# Editing an antibody Fv against a bacterial NIL domain-containing protein

The target is a bacterial NIL domain-containing protein: MKKRFYLTYPPELIKEPLIYQVGKLYKVVTNIRQSSISDKMAVVGLELEGEPGEIDKAVKFFSDKGVKVEPIELDIVE

The starting Fv, with each chain numbered sequentially: VH: QVQLVQSGAEVKKPGASVKVSCKAFGYTFTAYFIHWVRQAPGQGLEWVGWILPIIDLTNYAQKFQGRVTMTRDTSISTAYMELSRLRSDDTAVYYCARLVTDEDYETIWGQGTMVTVSS VL: DIQMTQSPSSVSASVGDRVTIACRASESVSNKLNWYQQRPGKAPQLLIYAASNLHSGVPSRFSGSGSGTDFTLTINSLQPEDFATYYCQQRIREPLTFGGGTKLEIK

Here is the predicted structure of the unmutated complex.
């Protein structure tokens, strides 16, 4: 299963390797589709591939760290 | 056909505001950043900012903070850029664009909107 | 802000010539460097992304190289349609910034 999200990072998390940590902690494949980085925030388009439960755990990890997670409606699956 | 189509040329006096539109065709408008880039006559390219329509999030270059507002209407797949308190050095072609990303190499530029500010 | 410096600002060349355009960033931009071509009266068009990758439909006479702070666009065997202005642009960090441009003119 593949799902796409926009992740909005606050300034203090921009340099943290959260996507790497997610890939190590959960059975998901991460794919960075887009990044927009400034002094004030980062917005990352991320695709997660894995079982729905593992994707949910990864999303919770980001949310628990203070990253705003927004699902992207799928026109283009795959 | 994936396209960005912009509103027509504008002539404004100093102190006025201008609102340029950018209508998207052929793709999911809400899912992608729309960037605005301007080019004064005979000059280079200058990034103004972006809007991410799905969450109505914006980011502006510091030079334009307080004078630019980017909005969208998702029901008609249209982004807007409004620039206020116009000066003669705001005279430029204003482009909207979908720019290349890490995994999306499709790039689309609108045709440009000439904004002329003259006294 | 990351300053992008292009050189030369203009170059005169003949059809068939080889042209090299340089772009320098004030700090490392890794490989997050694009090259655009702009013909008079037209929007910019992407030529090269990620420093060295040709955008779809771009002729193989164009090539990009470099990483970090120093980048080069090379055009081999110039064609009449290549006479345009070229811009580099970094996308590692906002504000996105462009080089000042290099105008390539027919000799």
């Amino acid at each position: 299963m593949k799902k796409r999200f926009y992740l909005t990072y606050p300034p203090e998390l921009i340099k943290e390797p959260l996507i790497y940590q997610v890939g190590k902690l959960y059975k998901v494949v991460t794919n960075i589709r887009q990044s927009s980085i400034s002094d004030k925030m980062a917005v990352v388009g991320l695709e997660l591939e894995g079982e729905p439960g593992e994707i949910d755990k990864a999303v919770k990890f980001f949310s628990d760290k203070g990253v705003k997670v927004e699902p992207i409606e799928l026109d283009i699956v795959e | 056909q994936v396209q960005l189509v912009q509103s027509g040329a504008e002539v404004k006096k100093p102190g006025a505001s201008v609102k340029v539109s950018c209508k998207a065709f052929g793709y999911t408008f809400t899912a992608y950043f729309i960037h605005w880039v301007r080019q004064a006559p005979g000059q280079g390219l200058e990034w103004v900012g972006w809007i991410l329509p799905i969450i109505d999030l914006t980011n502006y270059a510091q030079k334009f903070q307080g004078r630019v507002t980017m909005t969208r209407d998702t029901s008609i797949s249209t982004a807007y850029m409004e620039l206020s308190r116009l000066r003669s050095d705001d005279t430029a072609v204003y482009y909207c664009a979908r720019l290349v990303t890490d995994e999306d190499y499709e790039t689309i530029w609108g045709q440009g909107t000439m904004v002329t500010v003259s006294s | 802000d990351i300053q992008m410096t292009q050189s030369p600002s203009s170059v005169s060349a003949s059809v068939g010539d080889r042209v090299t355009i340089a772009c320098r960033a004030s700090e490392s931009v890794s490989n997050k460097l694009n090259w655009y071509q702009q013909r008079p009266g037209k929007a910019p068009q992407l030529l090269i992304y990620a420093a060295s990758n040709l955008h779809s439909g771009v002729p193989s006479r164009f090539s990009g190289s470099g990483s970090g702070t120093d980048f080069t666009l090379t055009i081999n065997s110039l064609q009449p349609e290549d006479f345009a202005t070229y811009y580099c642009q970094q996308r590692i960090r906002e504000p996105l910034t462009f080089g000042g441009g290099t105008k390539l003119e027919i000799k």

All structures and binding effects here are computed predictions that experiments would have to confirm.

## Mutant 1

Heavy A31 (CDR-H1) hydrogen-bonds through its backbone to target Y6, heavy T101 (CDR-H3) bonds to target R33's backbone, and light I92 (CDR-L3) grazes target I37. What do heavy A31S, heavy T101F and light I92A do together?

They are expected to reduce affinity sharply, so the starting design stays. Heavy S31 adds a bond to target E73's backbone and salt bridges form to target R33, but heavy F101 and light A92 lack steady contacts. Heavy E103 loses its backbone pairing with target R33, which may contribute.

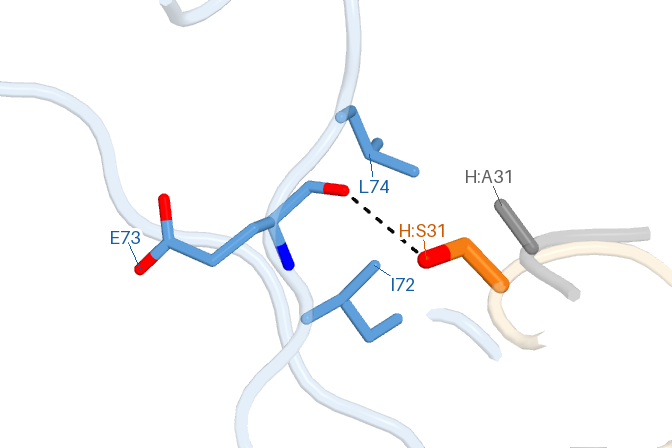
Heavy A31S, with the old side chain gray, the new one orange, and target I72, E73 and L74 blue. These views use one predicted model apiece and draw its polar contacts as dashes; some don't hold up in repeat predictions, and the text doesn't count them.

## Mutant 2

Light R93 in CDR-L3 only brushes target I37 and S38. How does light R93L fare?

It is predicted to be advantageous and is carried forward. Leucine settles against both residues, probably because a compact nonpolar side chain suits this strand better than a long charged one.

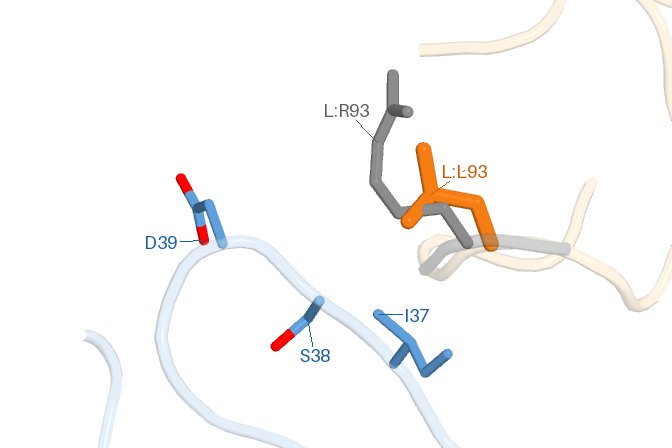
Light R93L beside target I37, S38 and D39.

## Mutant 3

Heavy A31 bonds to target Y6, heavy Y32 rests on target L74, and heavy L57 (CDR-H2) meets target M41. What follows from heavy A31T, Y32F and L57W?

The combination is predicted to be severely damaging and is dropped. No reliable pose emerges, so contacts cannot explain why.

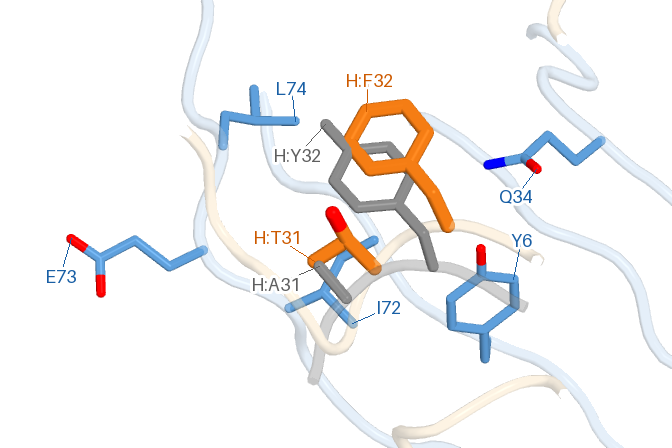
Heavy A31T and Y32F near target Y6, I72 and L74.

## Mutant 4

In CDR-H2, heavy L57 and N59 lie against target M41, which heavy T58 skims. What about heavy L57M, T58L and N59W?

This mutant is expected to reduce affinity greatly and is discarded. Its placement is uncertain, so crowding around target M41 is only a guess.

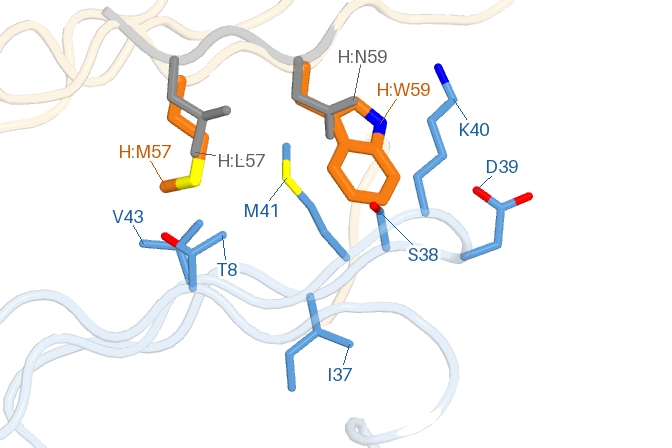
Heavy L57M and N59W, laid onto the earlier design's pose, near target S38, K40 and M41.

## Mutant 5

Heavy A31 bonds to target Y6, while heavy D104 in CDR-H3 hardly reaches target R33. How do heavy A31S and D104E compare with the best design so far?

The pair is predicted to be damaging and is not kept. Serine again bonds to target E73's backbone, but glutamate finds no steady partner. Heavy E103 loses a backbone bond to target R33, possibly outweighing the gain.

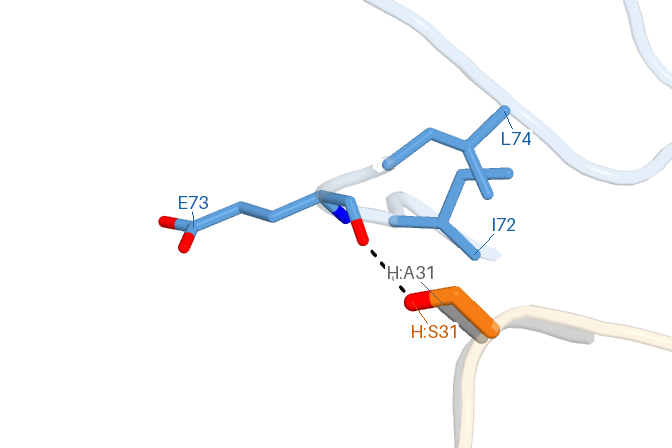
Heavy A31S beside target I72, E73 and L74.

## Mutant 6

Heavy T101 bonds to target R33's backbone and leans on target Q34. What does heavy T101F do alone?

It is expected to reduce affinity, so threonine stays. Phenylalanine lacks the bonding hydroxyl and makes no lasting contact. Heavy D102 and E103 also lose their backbone pairing with target R33, apparently without enough compensation in this setting.

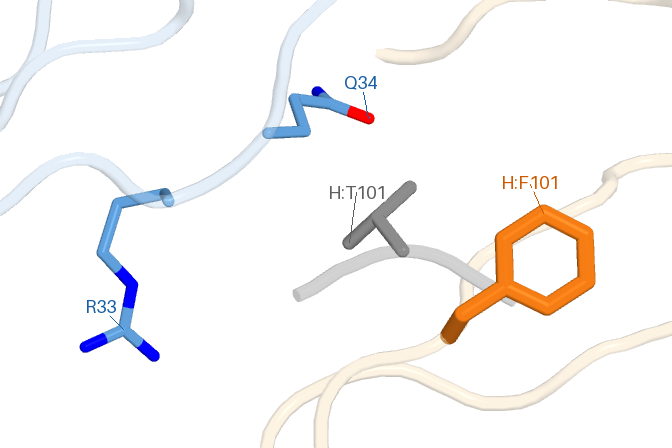
Heavy T101F near target R33 and Q34.

## Mutant 7

Heavy D104 sits at the edge of target R33's reach. Does heavy D104E alone matter?

It is predicted to be tolerated, with no clear gain, and is not adopted. The longer acid forms salt bridges with target R4 and R33, perhaps offset by the cost of shedding water. This points to heavy A31S, or the combination, as the problem in mutant 5.

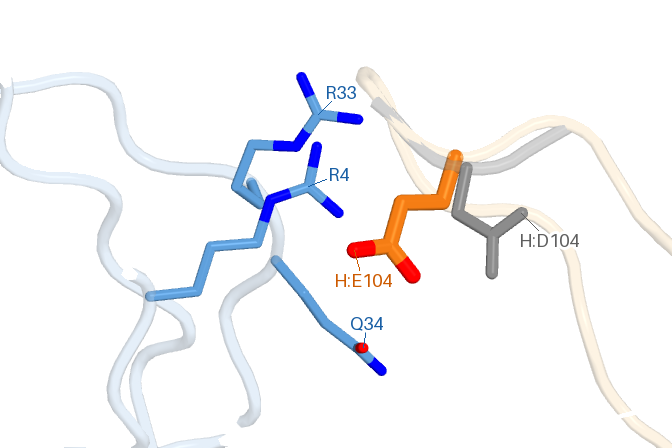
Heavy D104E with target R4, R33 and Q34.

## Mutant 8

Heavy A31 bonds to target Y6, and heavy D102 and E103 pair with target R33's backbone. What happens with heavy A31L, D102L and E103A?

Predicted affinity is about unchanged, and the best design so far stands. Heavy L31 reaches target I72 and D75, while heavy T28 and T101 lose hydrogen bonds. The backbone pairing survives, suggesting that it needs neither acidic side chain.

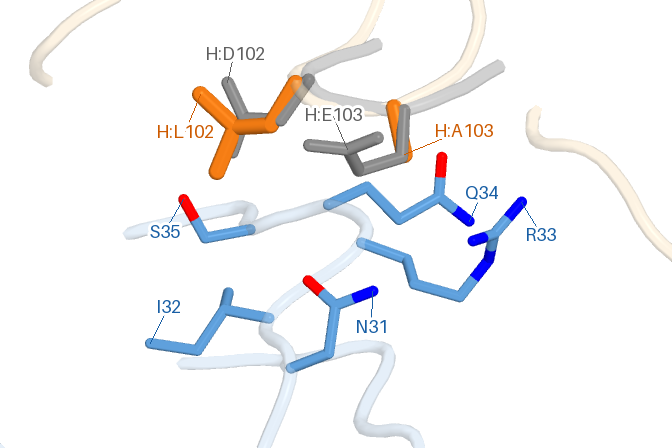
Heavy D102L and E103A along target N31, R33 and Q34.

## Mutant 9

Heavy A31 bonds to target Y6, heavy N59 touches target M41, and light L93 covers target I37 and S38. Where do heavy A31Q, heavy N59H and light L93Y lead?

They are expected to reduce affinity and are set aside. Those contacts persist, and glutamine and tyrosine add bonds to the backbones of target E73 and D39, respectively. Bonds lost from heavy T28 and E103 may cost more than these provide.

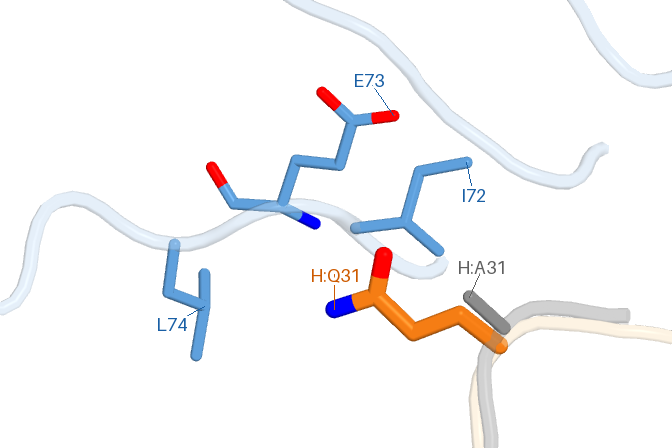
Heavy A31Q beside target I72, E73 and L74.

## Mutant 10

Heavy I54 (CDR-H2) contacts target Y6 and E70, heavy T101 bonds to target R33, and light E94 (CDR-L3) bonds to target S36 and I37. What comes of heavy I54N, heavy T101N and light E94D?

The set is predicted to be damaging and is rejected. Light D94 keeps its bonds, but heavy N54 loses target E70, heavy N101 and D102 shift their bonds to target S35, and heavy F33 leaves target Y6. This rearrangement probably fits less snugly.

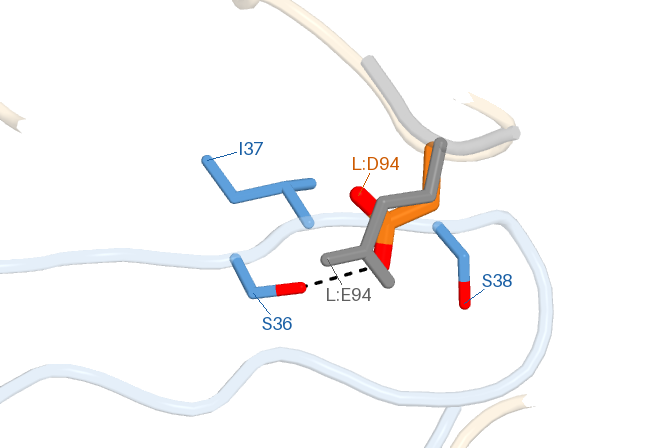
Light E94D against target S36, I37 and S38.

## Mutant 11

Heavy T28 (CDR-H1) and T101 bond to the backbones of target D75 and R33, respectively, and heavy N59 touches target M41. How do heavy T28W, N59Q and T101M turn out?

A large drop in affinity is expected, so none is kept. Tryptophan meets target L74, glutamine bonds to target S38, and methionine touches target Q34. These apparently cannot replace the threonine bonds and CDR-H3's backbone pairing, which all disappear.

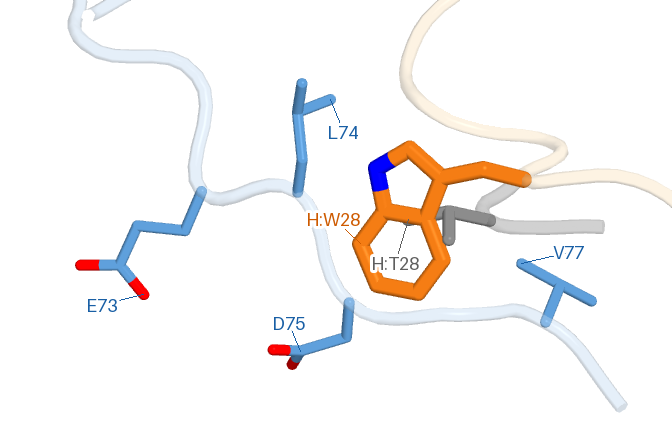
Heavy T28W near target L74, D75 and V77.

## Mutant 12

Heavy Y32 in CDR-H1 rests on target L74, and heavy T101 engages target R33 and Q34. What is the effect of heavy Y32F and T101D?

They are expected to enhance affinity, giving a new best design so far. Phenylalanine stays on target L74, while aspartate has no steady partner. Heavy D102 and D104 form salt bridges with target R33, as heavy R98 does with target E78, possibly compensating for lost backbone pairing. Neither edit can be credited alone.

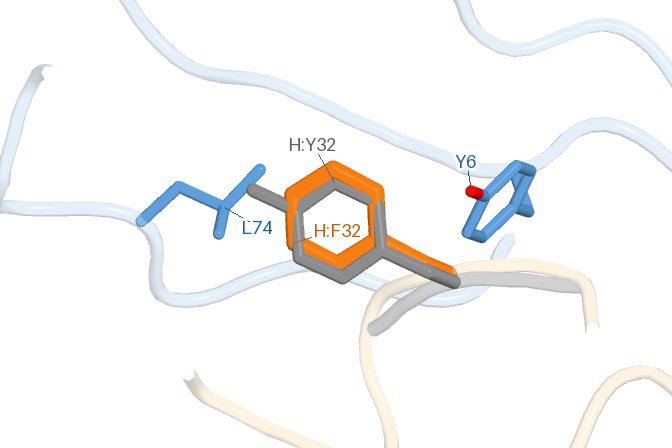
Heavy Y32F with target Y6 and L74.

## Mutant 13

Heavy F32 lies on target L74, whereas heavy D56 in CDR-H2 has no stable target contact. What do heavy F32Y and D56G bring?

They are predicted to be strongly damaging and are dropped. Tyrosine still meets target L74, so the contacts offer no explanation. The restored hydroxyl or a looser glycine-containing loop could be responsible.

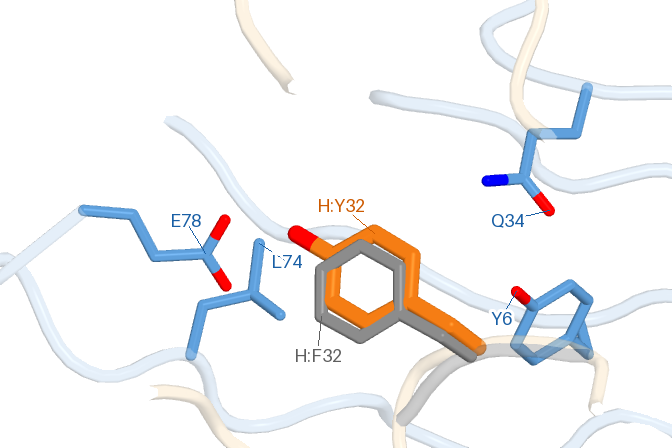
Heavy F32Y among target Y6, Q34, L74 and E78.

## Mutant 14

Heavy Y105 in CDR-H3 presses against target E78. How does heavy Y105D perform?

It is expected to reduce affinity substantially, so tyrosine remains. Aspartate merely grazes target R4 and R33, and heavy R98 loses its salt bridge to target E78. Replacing a ring with an acid likely removes packing and repels that glutamate.

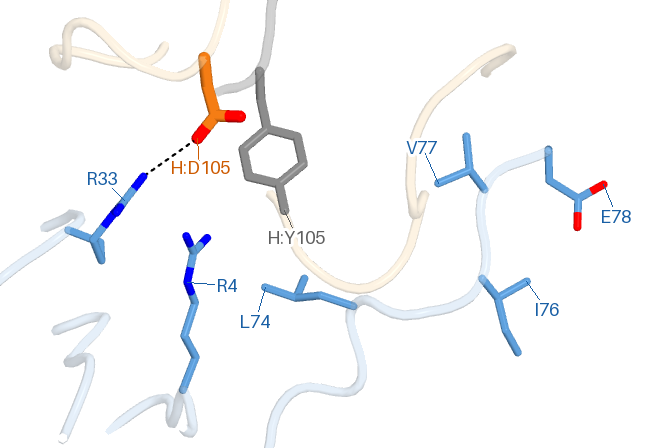
Heavy Y105D near target R4, R33 and E78.

## Mutant 15

Heavy A31 contacts target Y6 and L74, and heavy L52 in CDR-H2 also touches target Y6. What about heavy A31I and L52V?

This mutant is predicted to be highly damaging and is discarded. The contacts persist, and isoleucine adds target I72, leaving the result unexplained. Both new side chains branch close to the backbone, which might strain the fit.

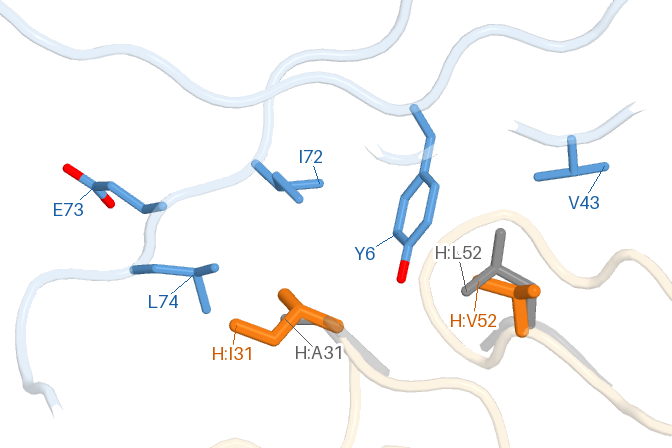
Heavy A31I and L52V around target Y6, I72 and L74.

## Mutant 16

Heavy Y105 meets target E78, and light L93 covers target I37 and S38. What results from heavy Y105L with light L93D?

Predicted affinity falls steeply, and neither edit is retained. Leucine still touches target E78, but aspartate scarcely contacts its strand, and light E94 loses its backbone pairing with target I37. This fits a preference for nonpolar packing at light 93, though losing the tyrosine may also matter.

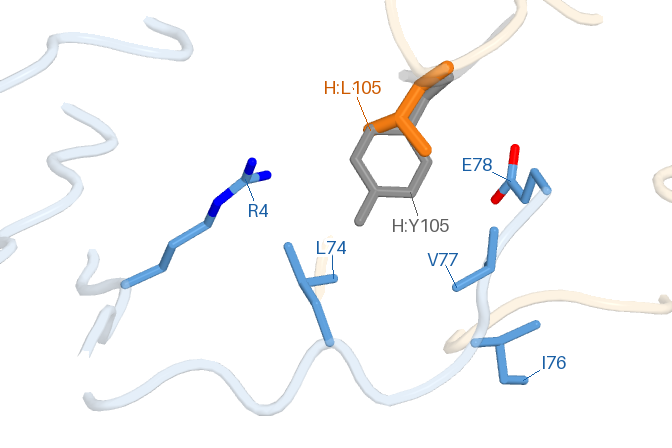
Heavy Y105L near target R4, I76 and E78.

## Mutant 17

Heavy D101 has no steady partner, heavy D104 engages target R33, V77 and E78, and light I92 grazes target I37. How do heavy D101F, heavy D104E and light I92A fare together?

They are predicted to be advantageous and are carried forward. Heavy E104 bridges target R4 and R33, light R91 bonds to target S35, and light E94 gains packing against target I37. These contacts may explain the gain, since heavy F101 and light A92 hardly engage the target. All three new residues appeared in earlier discarded mutants, so context seems to matter.

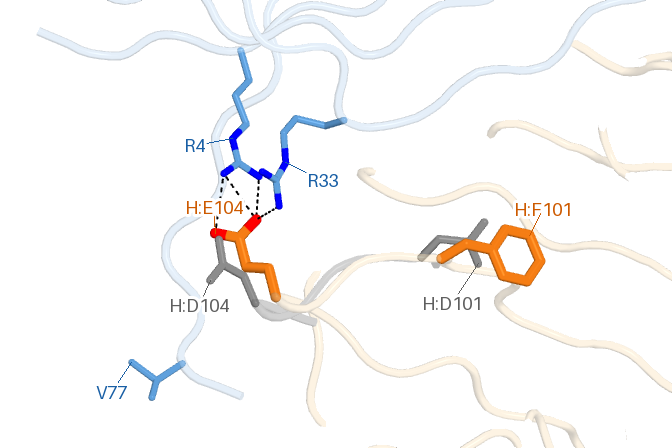
Heavy D104E and D101F with target R4, R33 and V77.

## What the predictions favor

Mutant 17 is the best design overall, with much higher predicted affinity than the start. It carries heavy Y32F, T101F and D104E, plus light I92A and R93L.

Its sequence: VH: QVQLVQSGAEVKKPGASVKVSCKAFGYTFTAFFIHWVRQAPGQGLEWVGWILPIIDLTNYAQKFQGRVTMTRDTSISTAYMELSRLRSDDTAVYYCARLVFDEEYETIWGQGTMVTVSS VL: DIQMTQSPSSVSASVGDRVTIACRASESVSNKLNWYQQRPGKAPQLLIYAASNLHSGVPSRFSGSGSGTDFTLTINSLQPEDFATYYCQQRALEPLTFGGGTKLEIK

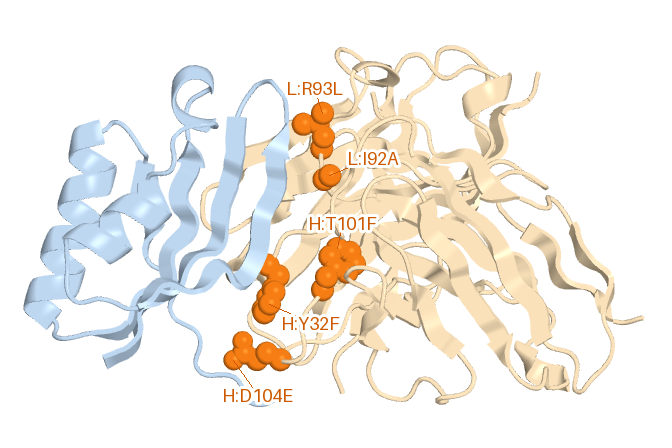
The final complex, with the target pale blue, the binder pale orange and side chains that differ from the start as orange spheres.

The predictions favor an aromatic and aliphatic core, with heavy F33, W50, L52, I54 and L57 covering target Y6, S36, M41 and V43. Beside it, small heavy A31 and aromatic heavy F32 meet target L74. Along target S36 to S38, they favor nonpolar light L93 next to hydrogen-bonding light E94.

In CDR-H3, the favored arrangement sets acids at heavy 102 and 104 against target R33, with the glutamate at heavy 104 also reaching target R4. Basic heavy R98 and aromatic heavy Y105 hold target E78. The best residue at heavy 101 appears to depend on its surroundings.

The predictions argue against aspartate at heavy 105 and, less certainly because the edits came in groups, against charge at light 93, tryptophan at heavy 57 or 59, and polar or beta-branched residues at heavy 31. Extra hydrogen bonds or salt bridges alone do not ensure higher predicted affinity.